# Tuning a minibinder against YoeB

The target is the mRNA interferase YoeB from the Parcubacteria group.

Target sequence: MTVYYHPHFQRSWRRLDRQIRERVEEKVALFRRDPFHIRLDTHRLHGKLKRFWSFSVDGRYRILFEFLDKTKTEAVFLDVGDHRIYR

Starting binder: SKVRKYALILLDMFIDAAEDDPKAYSQLKEAYDKLKKYKGDGEEEDKDIEKAHELIHDLFNNNPGLREKFREKFSVVFQ

All structures and binding effects here are computed by a model rather than measured.

## Round 1: E to W at position 50

Q: What happens when an acid in the binder's third helix becomes a large aromatic?

A: Predicted binding is about the same, so the starting design remains the current lead. A salt bridge to target R51 gives way to packing against target K50 and R51, apparently an even trade.

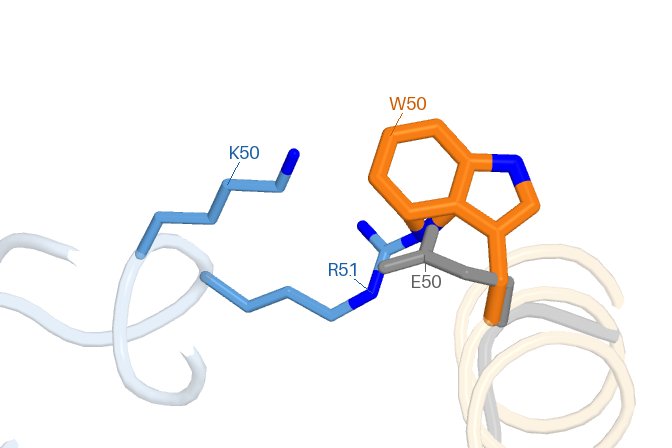
E to W at position 50, with the old side chain gray, the new one orange, and target K50 and R51 blue. Each close-up shows one of several predicted models, with close polar atoms joined by dashes; the discussion ignores those that don't recur across predictions.

## Round 2: D to Q at position 41

Q: Does the charge on this binder loop residue matter?

A: The model sees little difference, and D41 stays. It only grazes target K48, and glutamine finds no lasting partner.

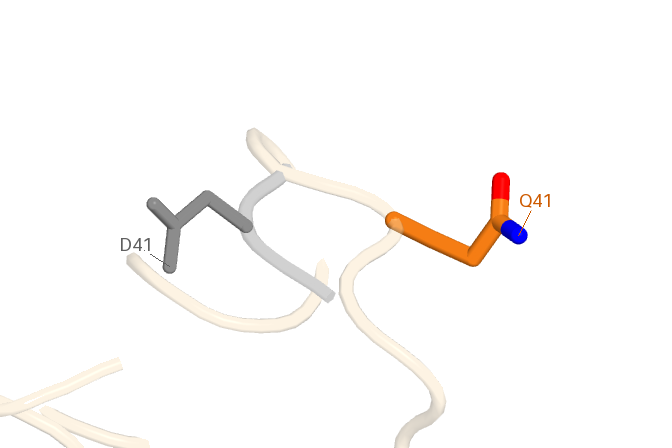
D to Q at position 41, with the old binder overlaid on the new pose and no target residue close enough to draw.

## Round 3: M to N at position 13

Q: How does a short, polar side chain fare here in the first helix?

A: It is predicted to bind worse and is dropped. Methionine rests against target H6 and V76, while asparagine hydrogen-bonds to H6 but loses V76. The new bond probably cannot repay the lost nonpolar contact.

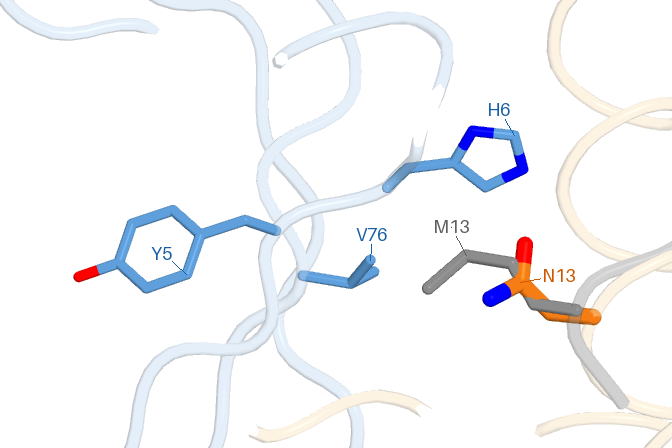
M to N at position 13, beside target Y5, H6 and V76.

## Round 4: I to L at position 9

Q: What does moving a side-chain branch in the first helix do?

A: The variant is predicted to bind far better and becomes the current lead. Both residues touch target H6 and H8 and make a backbone hydrogen bond to H6, so the contacts do not explain the gain. Leucine's greater preference for helices may contribute.

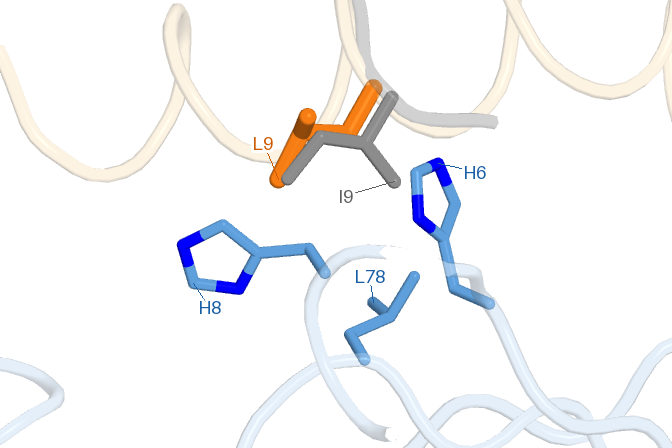
I to L at position 9, near target H6, H8 and L78.

## Round 5: H to Y at position 57

Q: Does a larger ring suit this spot on the third helix?

A: It is computed to be roughly neutral and is not kept. Histidine's hydrogen bond to target E66 disappears, perhaps offset as tyrosine lies along target L68, D69 and K70 and bonds to the K70 backbone.

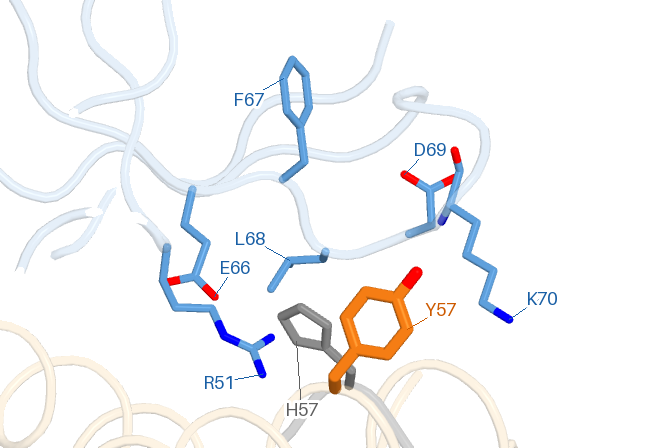
H to Y at position 57, with target R51 and E66 through K70.

## Round 6: Q to F at position 79

Q: What if the binder ends in an aromatic residue?

A: This is predicted to strengthen binding and joins the current lead. Glutamine only skims the target, whereas phenylalanine settles against target Y5, W13, V24, E25 and V28. Covering that largely hydrophobic patch plausibly outweighs the contacts lost elsewhere with target Y4 and Y5.

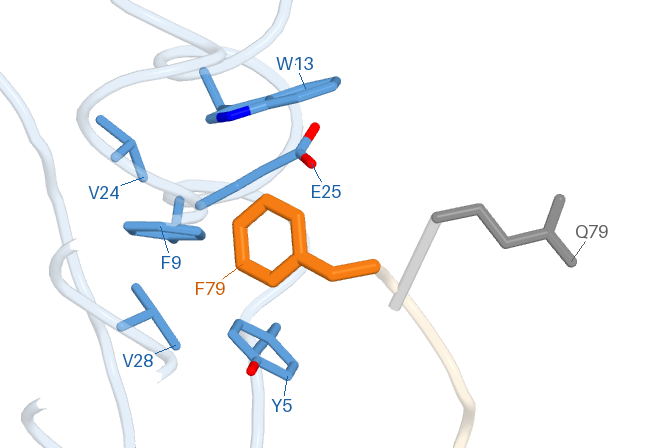
Q to F at position 79 among target Y5, F9, W13, V24, E25 and V28, with the old binder overlaid on the new pose.

## Round 7: D to F at position 46

Q: How does a ring compare with this acid in the third helix?

A: Modelled binding hardly moves, so D46 stays. Phenylalanine still touches target K48 but cannot form the salt bridge. A new bridge between binder E54 and target R51 may compensate.

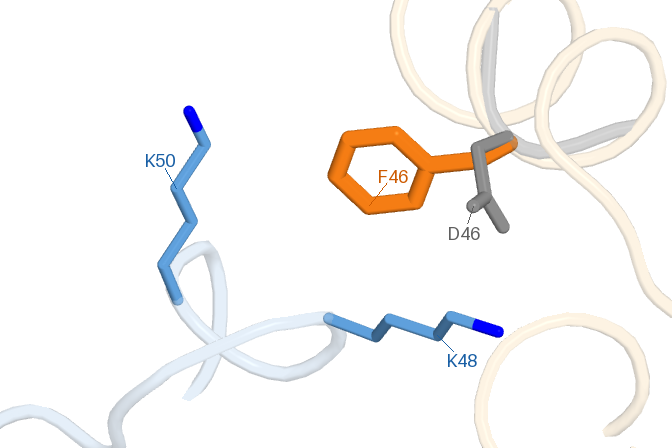
D to F at position 46, beside target K48 and K50.

## Round 8: Y to W at position 6 and A to L at position 7

Q: What comes of enlarging two neighbors in the first helix?

A: The pair is computed to be unfavorable and is discarded. Tryptophan keeps target F52 and L64 and reaches L49, but loses L78 and tyrosine's hydrogen bond to D79. Binder position 7 only brushes target F52 either way. That points toward position 6, though neither replacement is tested alone.

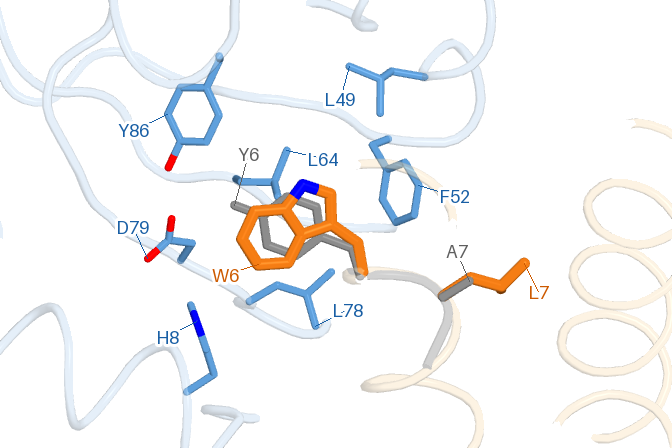
Y to W at position 6 and A to L at position 7, with target residues including L49, F52, L64, L78 and D79.

## Round 9: M to N at position 13 and E to W at position 50

Q: How do these earlier replacements behave together?

A: The design is far less likely to bind, by the model, and neither is kept. Position 13 again loses target V76, and position 50 trades its salt bridge with target R51 for packing. The earlier rounds suggest asparagine is the main liability, but the contacts do not explain the larger drop.

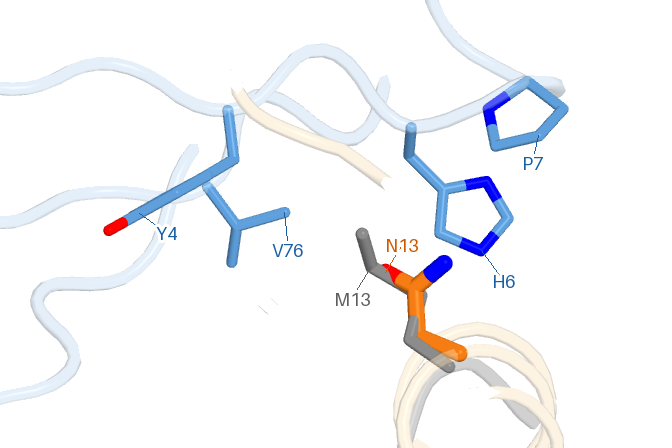
M to N at position 13, near target Y4, H6, P7 and V76.

## Round 10: K to R at position 2

Q: Does it matter which basic residue sits at the start of the first helix?

A: Predicted binding stays level, and K2 remains. Arginine turns a glancing contact with target I85 into closer packing and a hydrogen bond to its backbone, a reminder that extra contacts need not pay.

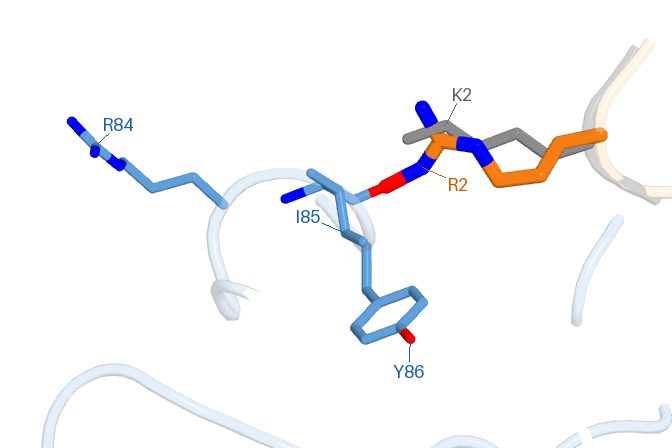
K to R at position 2, beside target R84, I85 and Y86.

## Round 11: F to Y at position 60

Q: What does adding a hydroxyl to this third-helix ring do?

A: The computed effect is negligible, so F60 stays. Tyrosine keeps target L68 and E74 and hydrogen-bonds to the latter. Contact with target D69 goes, however, as does the bond from binder N61 to the target L68 backbone.

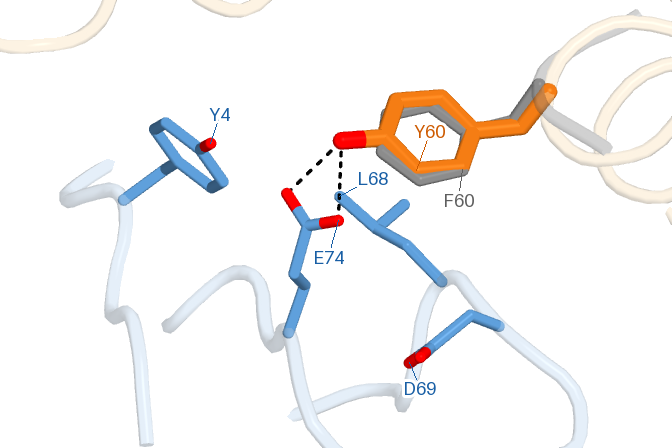
F to Y at position 60, with target Y4, L68, D69 and E74.

## Round 12: N to H at position 61

Q: How does histidine fare one position along?

A: It is predicted to weaken binding and is set aside. Asparagine hydrogen-bonds to the backbone of target L68, while histidine makes no consistent contact. Round 11 loses that bond without a penalty, possibly because it gains another nearby.

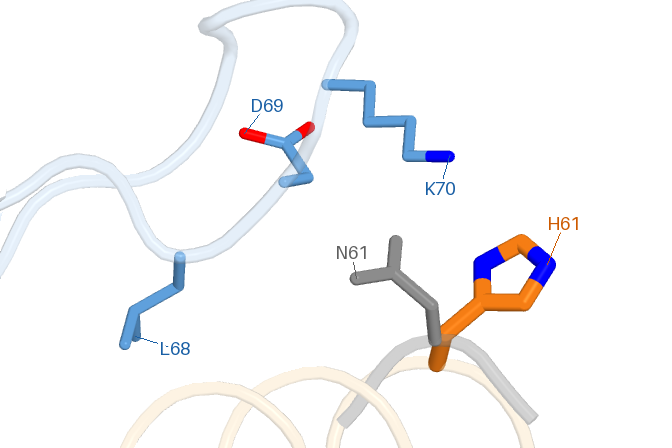
N to H at position 61, near target L68, D69 and K70.

## Round 13: L to D at position 9

Q: What if an acid on the first helix faces the target's histidines?

A: The variant is predicted to bind far worse, so L9 stays. Aspartate keeps the backbone hydrogen bond to target H6 but loses contact with H8. A short, charged side chain probably suits both this surface and the helix poorly.

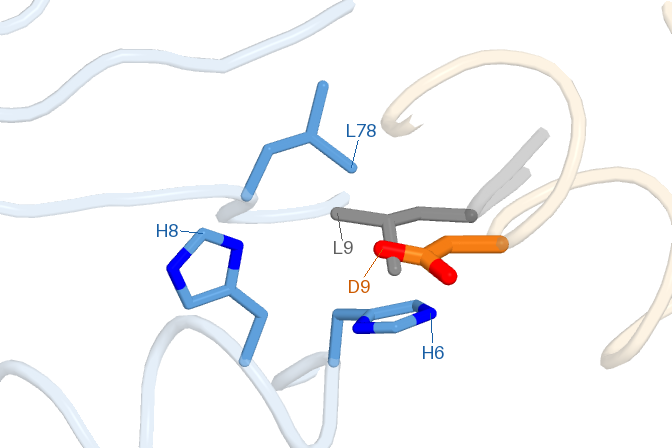
L to D at position 9, with target H6, H8 and L78.

## Round 14: V to A at position 3 and F to I at position 70

Q: What follows from trimming side chains in the first and fourth helices?

A: The pair is computed to be favorable, and both enter the current lead. Position 3 keeps target K48 but loses L49, and position 70 keeps target Y4 but loses L68. Meanwhile binder F60 regains target Y4, and binder F74 reaches target P7 and restores its backbone bond with target Y5. Less bulk may let the binder settle differently, though neither replacement can be credited alone.

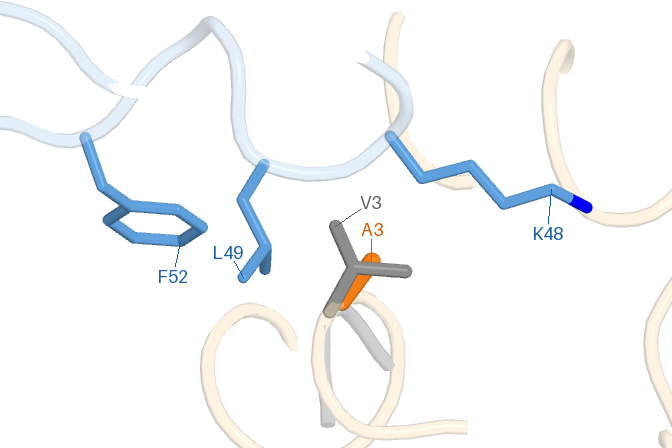
V to A at position 3, beside target K48, L49 and F52.

## Round 15: K to S at position 5 and F to I at position 60

Q: And what about trimming in the first and third helices?

A: By the model, this design is less likely to bind, and it is dropped. Serine gives up lysine's faint contacts with target H8 and D79. Isoleucine holds target L68 but loses Y4 and E74, which looks the costlier change, although the pairing leaves that uncertain.

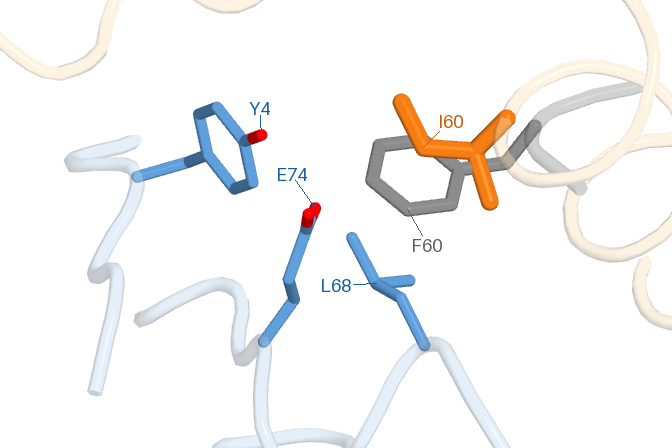
F to I at position 60, with target Y4, L68 and E74.

## Round 16: F to Y at position 74

Q: Does a hydroxyl matter on this fourth-helix ring?

A: Predicted binding is essentially unchanged, and F74 stays. Either ring lies against target Y4 and P7, and the hydrogen bond to target Y5 persists because it joins backbone to backbone.

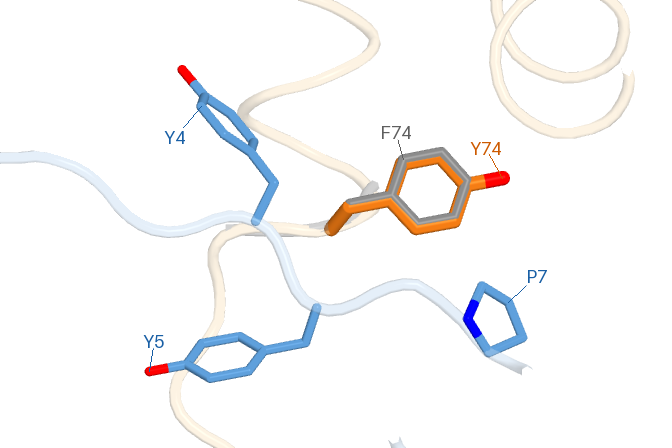
F to Y at position 74, beside target Y4, Y5 and P7.

## Round 17: M to Q at position 13 and R to N at position 71

Q: How do amides fare at these sites in the first and fourth helices?

A: Together they are predicted to weaken binding, so neither is kept. Glutamine touches target H6 but misses V76, as asparagine does in that position. Binder N71 sits against target Y4, which arginine only grazes. Losing V76 is the likelier cause.

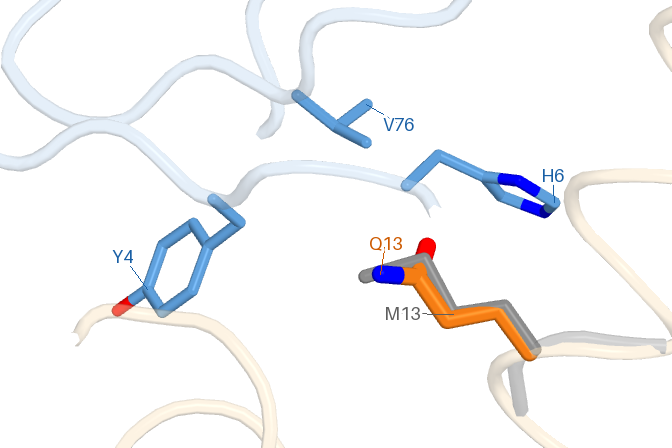
M to Q at position 13, near target Y4, H6 and V76.

## Round 18: K to H at position 5

Q: What does a ring do in place of this first-helix lysine?

A: Modelled binding is much the same, and K5 remains. Lysine skims target H8 and D79, and histidine skims only H8. This tolerance fits the idea that position 60 drives the loss in round 15.

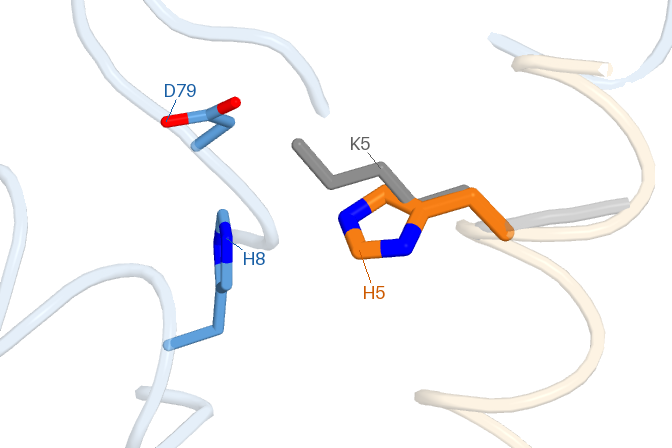
K to H at position 5, with target H8 and D79.

## Round 19: R to V at position 71

Q: What if this fourth-helix arginine becomes small and nonpolar?

A: The variant is predicted to bind about as well, so the current lead stands. Loose contacts with target T2, Y4 and E74 give way to packing against Y4. Arginine seems dispensable, which further implicates position 13 in round 17.

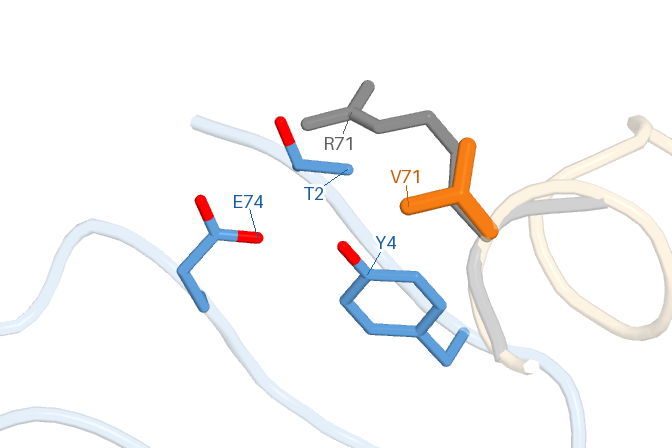
R to V at position 71, beside target T2, Y4 and E74.

## The resulting design

The best design carries V to A at position 3, I to L at position 9, F to I at position 70 and Q to F at position 79. It is predicted to bind far better than the start, and its interface is modelled with confidence.

Final binder: SKARKYALLLLDMFIDAAEDDPKAYSQLKEAYDKLKKYKGDGEEEDKDIEKAHELIHDLFNNNPGLREKIREKFSVVFF

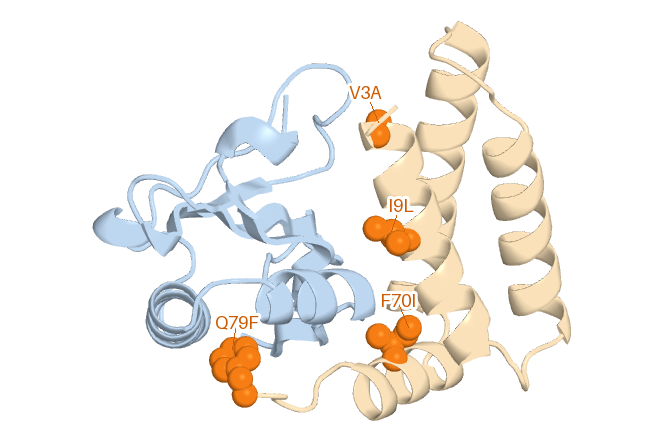
The final complex, with the target pale blue, the binder pale orange and side chains that differ from the start as orange spheres.

## What YoeB wants from a binder

On the binder's first helix, the predictions favor Y6 against target F52, L64 and L78, with a hydrogen bond to D79. They also favor nonpolar side chains nearby: L9 against target H6 and H8, and M13 reaching target V76.

On the third helix, they favor an aromatic ring at position 60 over target L68 and E74, with N61 bonding to the target backbone. Toward the binder's end, F or Y serves at position 74, and F79 covers the hydrophobic patch around target Y5, W13 and V28. The smaller A3 and I70 are favored as a pair. Binder L10, H53 and F78 also line the interface but are never varied.

The replacements tried singly at binder positions 2, 5, 41, 46, 50, 57 and 71 make little computed difference, even when they remove a salt bridge. The predictions argue against aspartate at position 9, amides at 13 and histidine at 61, and, less certainly because they appear only in pairs, against extra bulk at 6 and 7 or losing the ring at 60.